Designing a nanobody against a DUF3310 domain protein

The target is a DUF3310 domain-containing protein from Bifidobacterium pseudolongum.

Target sequence: MDMFNPDYYRLNDLGFECIDLTERYSFNVGNCLKYMFRLHGKNTARENLGKARWYARRAQAHGERFRPIHETDMPETIGMLRTLIQHDWQHASMFWASVLDCHTGSGDTTSIIDTINELDNTEKE

Starting nanobody, numbered sequentially along the chain: QVQLQESGGGLVQAGGSLRLSCAASGYPVSSAFMGWYRQAPGKEREFVAAIFSTGDTLYADSVKGRFTISRDNAKNTVYLQMNSLKPEDTAVYYCAALVKTGGHAKTYWGQGTQVTVSS

Backbone model:
Amino acid sequence: MDMFNPDYYRLNDLGFECIDLTERYSFNVGNCLKYMFRLHGKNTARENLGKARWYARRAQAHGERFRPIHETDMPETIGMLRTLIQHDWQHASMFWASVLDCHTGSGDTTSIIDTINELDNTEKE
Amino acid sequence: QVQLQESGGGLVQAGGSLRLSCAASGYPVSSAFMGWYRQAPGKEREFVAAIFSTGDTLYADSVKGRFTISRDNAKNTVYLQMNSLKPEDTAVYYCAALVKTGGHAKTYWGQGTQVTVSS
Repeated sequence: MDMFNPDYYRLNDLGFECIDLTERYSFNVGNCLKYMFRLHGKNTARENLGKARWYARRAQAHGERFRPIHETDMPETIGMLRTLIQHDWQHASMFWASVLDCHTGSGDTTSIIDTINELDNTEKE
Repeated sequence: QVQLQESGGGLVQAGGSLRLSCAASGYPVSSAFMGWYRQAPGKEREFVAAIFSTGDTLYADSVKGRFTISRDNAKNTVYLQMNSLKPEDTAVYYCAALVKTGGHAKTYWGQGTQVTVSS
């Protein structure tokens, strides 16, 4: 077939790299997004979901918001998040949608954690 | 509690049209992220279209220009108008909602409706 894994093809389709998104956010938010961006990468999906959830909870505890630190980054991060939703990046479009929802004002992180938990539950039961 | 009920699926010839409906109860569709997803046999579920609480829409590339998502707030219902249907659109279509209630957020899914496009 080809020498590339599915993540490589999907990354090329996005037009940006993981760091292009995550560097715009605070430490715990950026790390949460990193583990979700690479959800099916080197570690197991379960390990990556656990780490993403841990950082999301830390962000919540420390008052960090799922918004870029600099307001001038909002148009770019909104564009990147829309692209991630459109491509269902890592089969996590509901997570990416919850992050985008935080950009419009509330700062409420409960939807972030809930979408991570839903992904951890891989079957409808 | 929030419930989602899809309808409007069926068998249609290629080039035809269908309109799917997602009737919601327990939460206003105007206040939620509402999405359509689909899953073909042996494949992973994939994103199709979404309408945000703001009214903004987003479409997967494979359906852009052929499918239209909309909502009727008075009927608390979201629609997916599917035109120029192709055999590769054959799948079970699921309505999804991201809902915030009382400082708590949760994802809800319908049971799905089958769309079959014959050549």

Every structure and outcome here reflects how a prediction model sees the interface, and none is a laboratory measurement.

1. A105I, in the binder's CDR3 loop, ranks far worse than the starting design. Ala105 rests its methyl group against the target's Ser111, whereas with isoleucine the model cannot place the binder reliably. A bulky side chain that branches right next to the backbone may not fit here, so the starting design remains the incumbent.

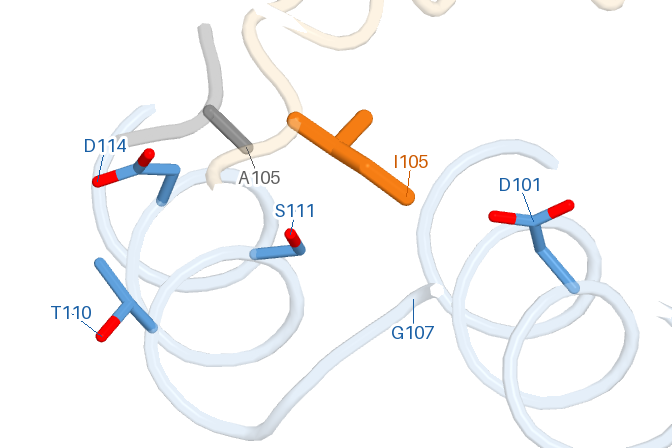
A105I near the target's Asp101, Ser111 and Asp114, with the old side chain in gray, the new one in orange and target residues in blue. The close-ups each come from a single predicted structure, whose polar contacts are dashed; a bond that most other predictions lack is treated as absent in the text.

2. H104G, one position earlier in CDR3, ranks better and becomes the incumbent. His104 only grazes the target's Thr110 and Asp114, and glycine is just as loosely associated with Asp108 and Thr110. Elsewhere, the binder's framework residue Phe47 gains contact with the target's Ser93. The local contacts explain little, though trading an underused ring for a flexible glycine may let the loop settle more comfortably.

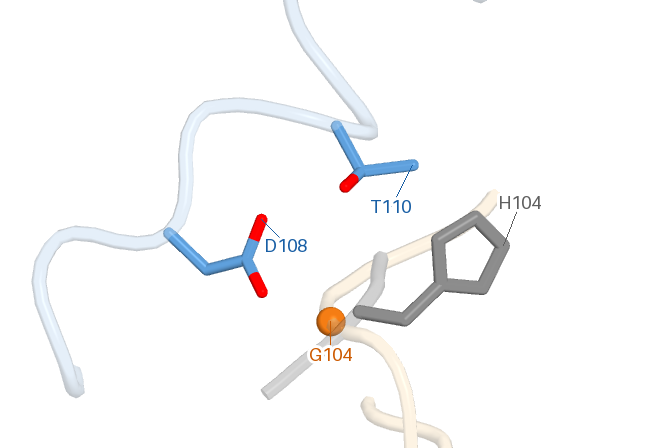
H104G beside the target's Asp108 and Thr110, with the old binder laid onto the new pose.

3. A105Y is predicted to destabilize the complex severely. The small contact between the binder's Ala105 and the target's Ser111 gives way to an uncertain binding mode. As with isoleucine, the likely difficulty is finding room for a large side chain in this part of CDR3.

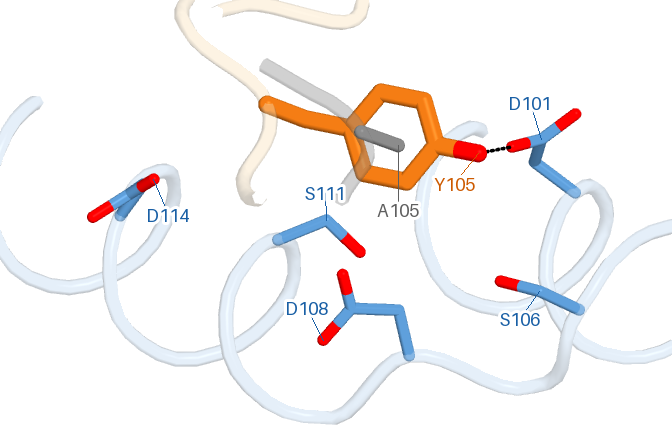
A105Y with the target's Asp101, Ser106, Asp108, Ser111 and Asp114.

4. D56Q and L58Y in CDR2, together with A97I in CDR3, rank far worse. In the incumbent, Leu58 lies against the target's Arg82, Ile85 and Gln86, while the binder's Asp56 and Ala97 only brush the target's Arg82 and Met94, respectively. The variant has no dependable placement. Leu58 has the most contact to lose, but the three swaps arrive together and none can be singled out.

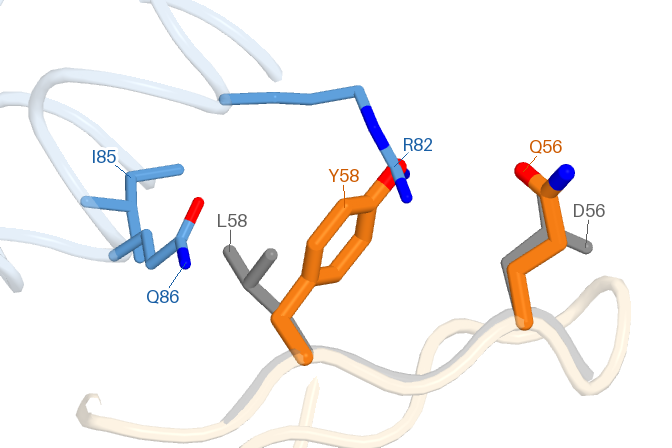
L58Y and D56Q near the target's Arg82, Ile85 and Gln86, with the variant laid onto the earlier design's pose.

5. L58T, a lone swap in CDR2, also ranks far worse. The shorter, more polar threonine hardly reaches the target's Arg82, Ile85 and Gln86, the helical patch that leucine covers. The binder's Phe52 and Asp56 gain contact with Arg82, and Asp56 forms a salt bridge with it. This suggests that an added charge pair cannot make up for losing the nonpolar cover over that helix.

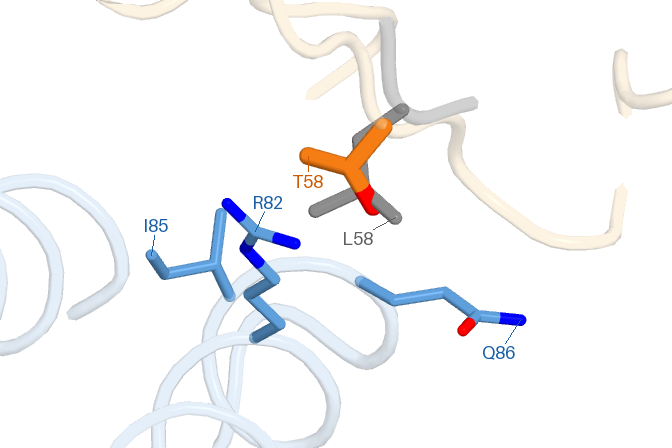
L58T with the target's Arg82, Ile85 and Gln86.

6. With A105L in CDR3, the prediction is a strongly destabilized complex. Leucine keeps alanine's contact with the target's Ser111. The binder's Leu98 even gains packing against the target's Met94 and Ala97, and its Lys100 gains a salt bridge to Asp108. However, the binder's Thr107 and Trp109 lose their hydrogen bonds to the target's Glu118. Making room for leucine seems to shift the loop at the expense of its far end.

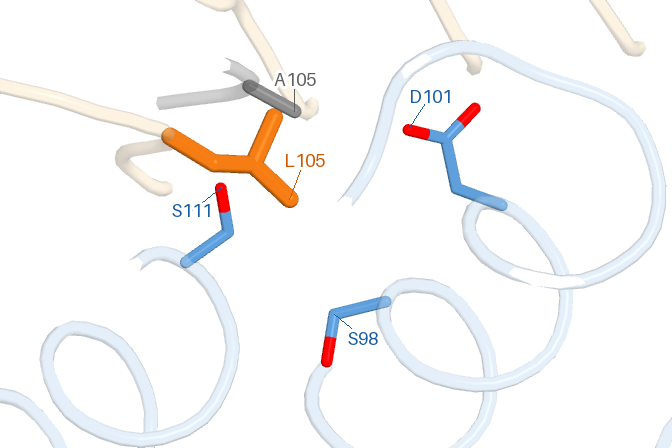
A105L alongside the target's Ser98, Asp101 and Ser111.

7. G104K ranks worse than the incumbent. Lysine leans on the target's Thr110, which glycine only skims, and the neighboring Ala105 of CDR3 gains a backbone hydrogen bond to the target's Asp108. Meanwhile, the binder's framework Glu44 loses its hydrogen bond to the target's His91. The lysine forms no salt bridge despite the acidic surroundings, so its charge may bring little to offset that loss.

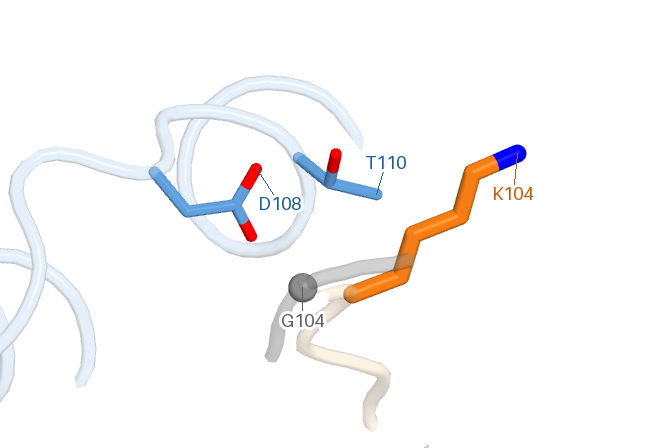
G104K next to the target's Asp108 and Thr110.

8. A105N is predicted to stabilize the complex, and it joins Gly104 in the incumbent. Where alanine simply touches the target's Ser111, asparagine hydrogen-bonds to the target's Asp101, makes a backbone hydrogen bond to Asp108 and pairs backbone to backbone with Ser111. The binder's Leu98 also gains contact with the target's Ala97. A compact amide can both donate and accept hydrogen bonds, which plausibly suits this polar patch better than the bulk of isoleucine, leucine or tyrosine.

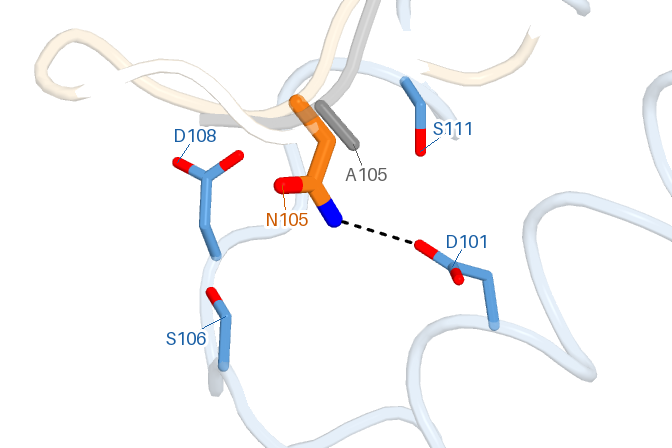
A105N among the target's Asp101, Ser106, Asp108 and Ser111.

9. K100Y, also in CDR3, ranks better and is carried forward. Lysine offers a salt bridge to the target's Asp101. Tyrosine keeps that partner through a hydrogen bond and also lies against Asp101, Ser106, Gly107 and Ser111, while the binder's Thr107 gains contact with the target's Thr115. The advantage probably comes from doing two jobs at once: the ring covers the surface where a target loop meets its flanking helices, and the hydroxyl supplies a polar link.

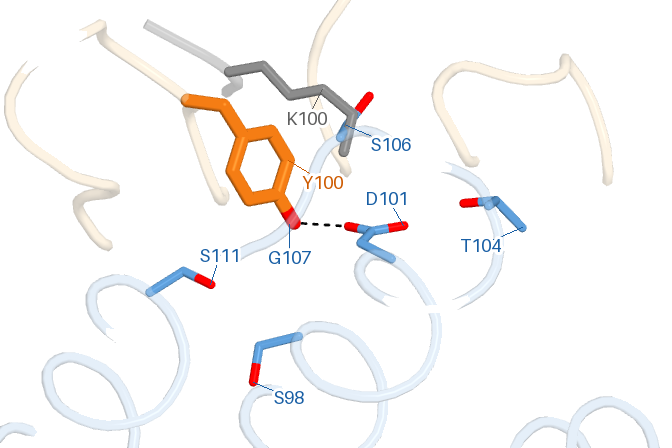
K100Y with target residues including Asp101, Ser106, Gly107 and Ser111.

10. G104H, which puts the original residue back into the altered CDR3, ranks far worse. Glycine has no lasting target contact in this incumbent, and histidine reaches the target's Asp114. At the same time, the binder's Thr107 loses its hydrogen bonding to Asp114, and its Ala96 loses contact with the target's Met94. In this version of the loop, histidine appears to displace more useful interactions than it provides.

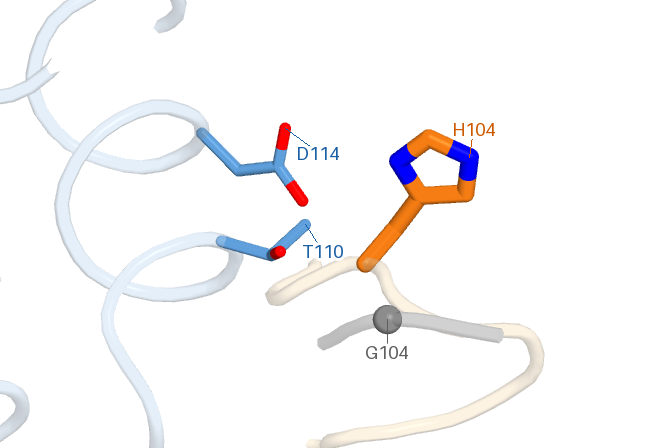
G104H beside the target's Thr110 and Asp114.

11. Y100V brings a large predicted destabilization. Valine scarcely reaches the target's Asp101 and Ser106, giving up both the hydrogen bond and the broad packing of tyrosine. Further along CDR3, Thr107 loses its hold on the target's Asp114 and Thr115. A short, nonpolar side chain apparently cannot span the gap that tyrosine fills.

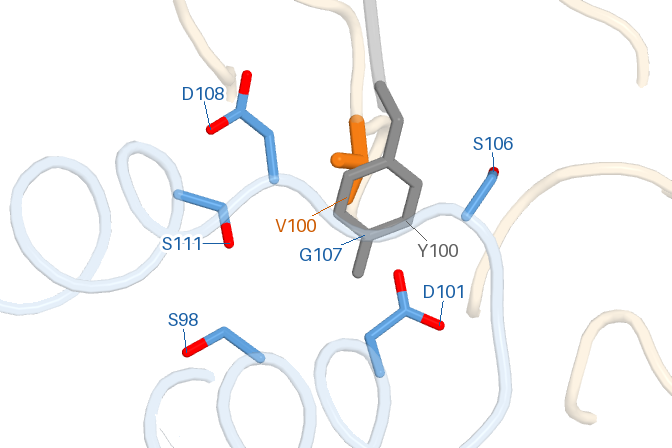
Y100V with target residues including Asp101, Ser106 and Ser111.

12. The CDR3 combination L98Y, N105Q and T107H ranks far worse. In the incumbent, Leu98 nestles against the target's Met94, Ala97, Ser98 and Thr115, and Thr107 touches Met94 and Thr115 while hydrogen-bonding to Asp114. The binder's Asn105 by now only grazes Asp114, so its earlier hydrogen bonds have not persisted. With all three side chains enlarged, the model finds no convincing way to dock the binder. Crowding is a reasonable guess, but it cannot be assigned to any one swap.

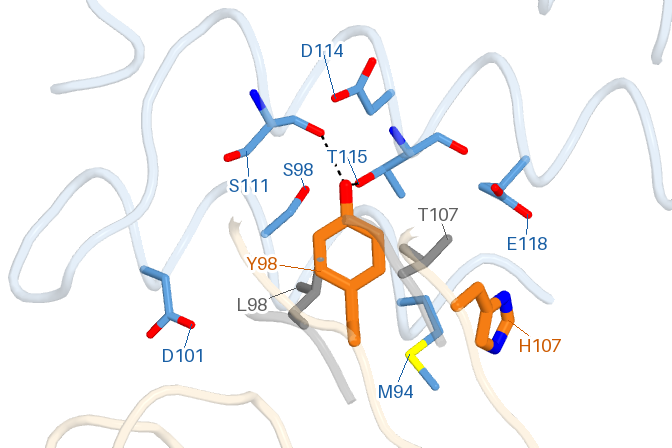
L98Y and T107H with target residues including Met94, Ser98, Asp114 and Thr115.

13. S31R in CDR1, combined with G104H and N105A in CDR3, ranks better, and all three swaps enter the incumbent. Neither serine nor arginine at position 31 holds a steady contact with the target. His104, unlike glycine, sits against the target's Thr110 and Asp114 and hydrogen-bonds to the latter. Ala105 replaces asparagine's glancing contact with packing against the target's Ser111 and a backbone hydrogen bond to Asp114. Elsewhere, the binder's Gly103 pairs with the backbone of Ser111, its Tyr59 gains a backbone hydrogen bond to Gln86 and its Thr54 meets the target's Thr104. In exchange, the binder's Phe47 lets go of Asp88, and its Thr107 loses a backbone bond to Asp114. Since G104H alone fares so poorly, histidine's value seems to depend on its company, perhaps the smaller neighbor at 105, although a contribution from Arg31 cannot be excluded.

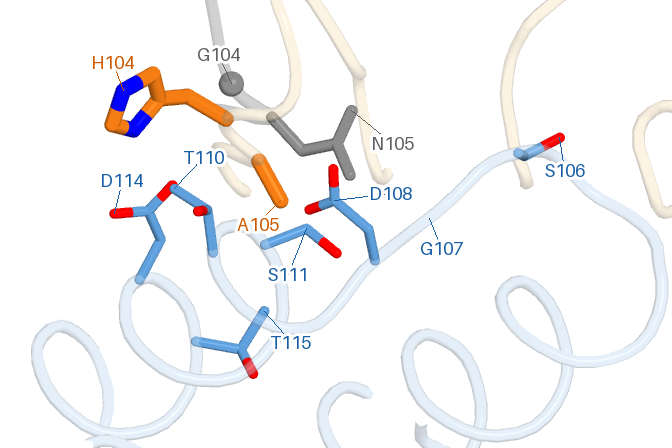
N105A and G104H with target residues including Thr110, Ser111 and Asp114.

14. Y59S, in CDR2, leaves the ranking essentially unchanged, and the incumbent keeps its tyrosine. Both residues make the same backbone hydrogen bond to the target's Gln86, which probably explains why the side chain matters so little. The binder's Phe47 regains contact with the target's Asp88, while its Tyr37 loses packing against Ser93 and its Ser53 loses a hydrogen bond to Ser106.

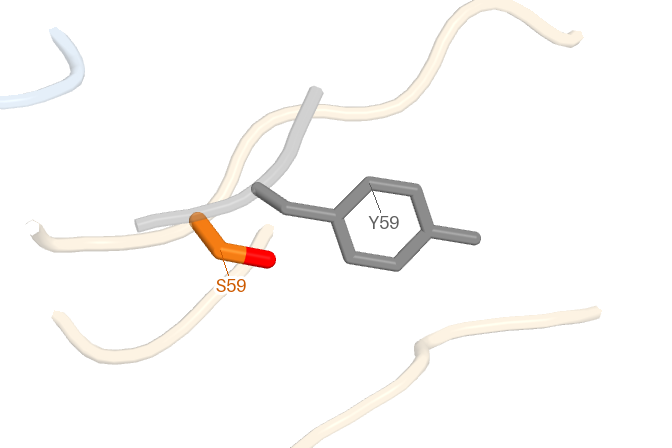
Y59S, with no target residue close enough to be drawn.

15. Together, Y100T, K106N and T107N in CDR3 are predicted to destabilize the complex. Thr100 makes only faint contact with the target's Asp101, Ser106 and Ser111, where tyrosine is well seated. Binder position 106 stays at the fringe of the target's Glu118, and Asn107 keeps the contact with Met94 but drops threonine's hydrogen bonds to Glu118. The binder's Ser53 and Thr54 also part from the target's Ser106 and Thr104. The losses at either 100 or 107 could account for the result.

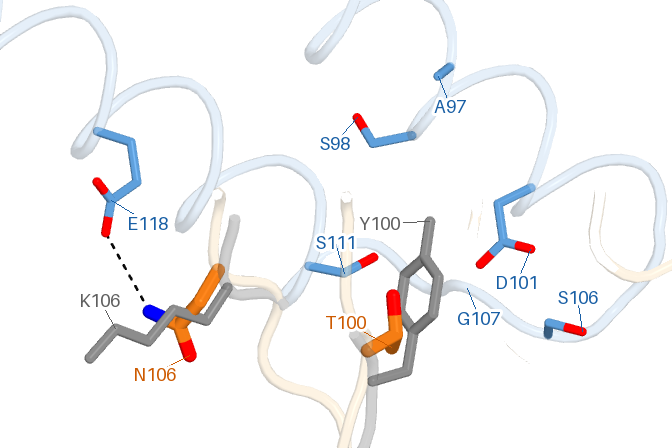
Y100T and K106N with target residues including Asp101, Ser106, Ser111 and Glu118.

16. Y100R ranks worse. Arginine forms salt bridges with the target's Asp101 and Asp108 but lacks tyrosine's packing. The binder's Gly103 loses its backbone pairing with the target's Ser111, and the CDR2 contacts with the target's Thr104 and Ser106 disappear again. As the comparison with lysine also suggests, this site seems to reward a ring that fits its shape more than a charge that complements its aspartates.

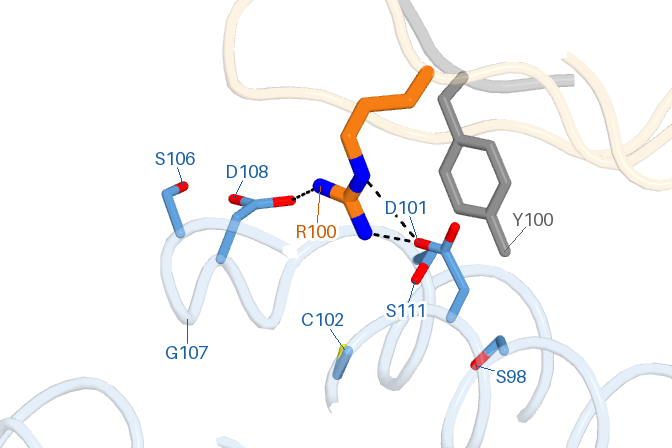
Y100R with target residues including Asp101, Ser106 and Asp108.

17. Y100F, which removes only the hydroxyl, ranks worse too. Phenylalanine lies against the target's Ser98, Asp101 and Ser111, but it has no hydrogen bond to Asp101 and no longer covers Ser106 and Gly107. The binder's Leu98 gains contact with the target's Met94, while its Ser53 and Thr54 lose their partners. The ring alone falls short, suggesting that the hydroxyl both bonds to the target and helps position the ring.

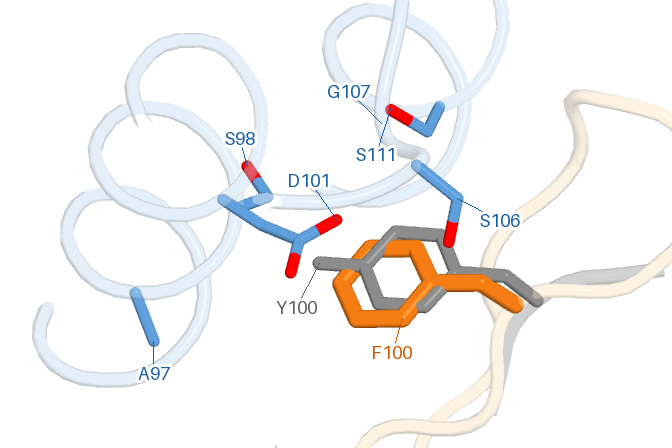
Y100F with target residues including Ser98, Asp101, Ser106 and Ser111.

18. L58I in CDR2, with L98I and G103A in CDR3, ranks about level with the incumbent and is not adopted. Ile58 covers the target's Arg82, Ile85 and Gln86 as leucine does, and Ile98 keeps the target's Ser98 while exchanging Ala97 for Met94. Ala103 preserves the backbone pairing with the target's Ser111 and adds contact with Asp108 and Thr110. The binder's Phe52 shifts from the target's Ile85 to Ala97 and Asp101, its Thr107 gains packing against Glu118, and its Ser53 loses the bond to Ser106. These conservative swaps appear to redistribute contacts without a net benefit.

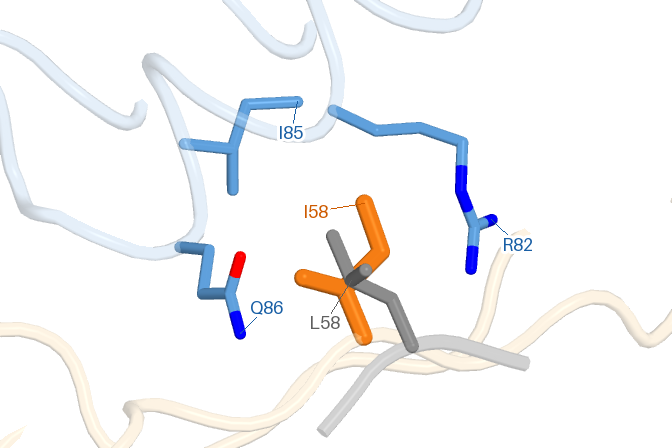
L58I with the target's Arg82, Ile85 and Gln86.

The best design overall is variant 13, which ranks far better than the start. Because positions 104 and 105 have returned to their original residues, it differs from the starting nanobody only by S31R and K100Y. Of these, only K100Y is tested on its own.

Final sequence: QVQLQESGGGLVQAGGSLRLSCAASGYPVSRAFMGWYRQAPGKEREFVAAIFSTGDTLYADSVKGRFTISRDNAKNTVYLQMNSLKPEDTAVYYCAALVYTGGHAKTYWGQGTQVTVSS

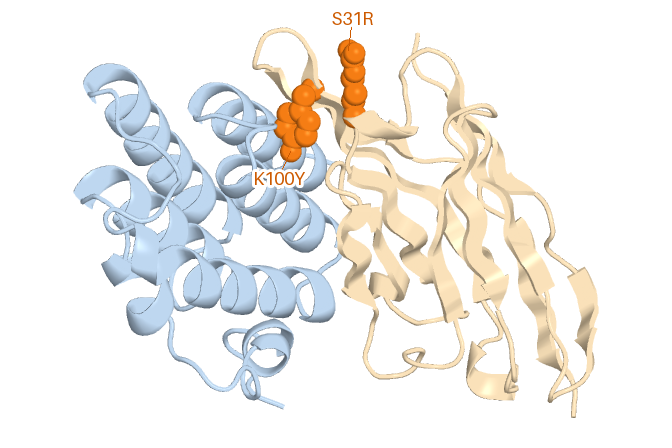
The whole final complex, with the target in pale blue, the binder in pale orange and the side chains that differ from the start as orange spheres.

The predictions favor a binder that covers the target's helices with aromatic and aliphatic side chains. In the confidently modelled final interface, the binder's Phe47, Phe52 and Leu58 gather around the target's Ile85, while its Phe33, Tyr37, Ala96 and Leu98 cover the stretch around Met94 and Ala97. Of these, only position 58 is probed alone. It favors a medium-sized hydrophobic residue over threonine, and isoleucine is tolerated there and at 98 in a combined swap. Position 59 bonds through its backbone and accepts serine as readily as tyrosine.

On the more polar surface from the target's Asp101 to Glu118, the predictions favor tyrosine at binder position 100, with both its ring and its hydroxyl. Position 105 does best with a compact residue, alanine or asparagine, chosen together with 104: glycine serves with either, while histidine appears alongside alanine in the best design. The binder's Gly103 backbone and Thr107 add hydrogen bonds to the target's Ser111 and Glu118. The changes to avoid are bulky hydrophobic or aromatic residues at 105, a short polar residue at 58, and any trade of close packing for salt bridges at 100.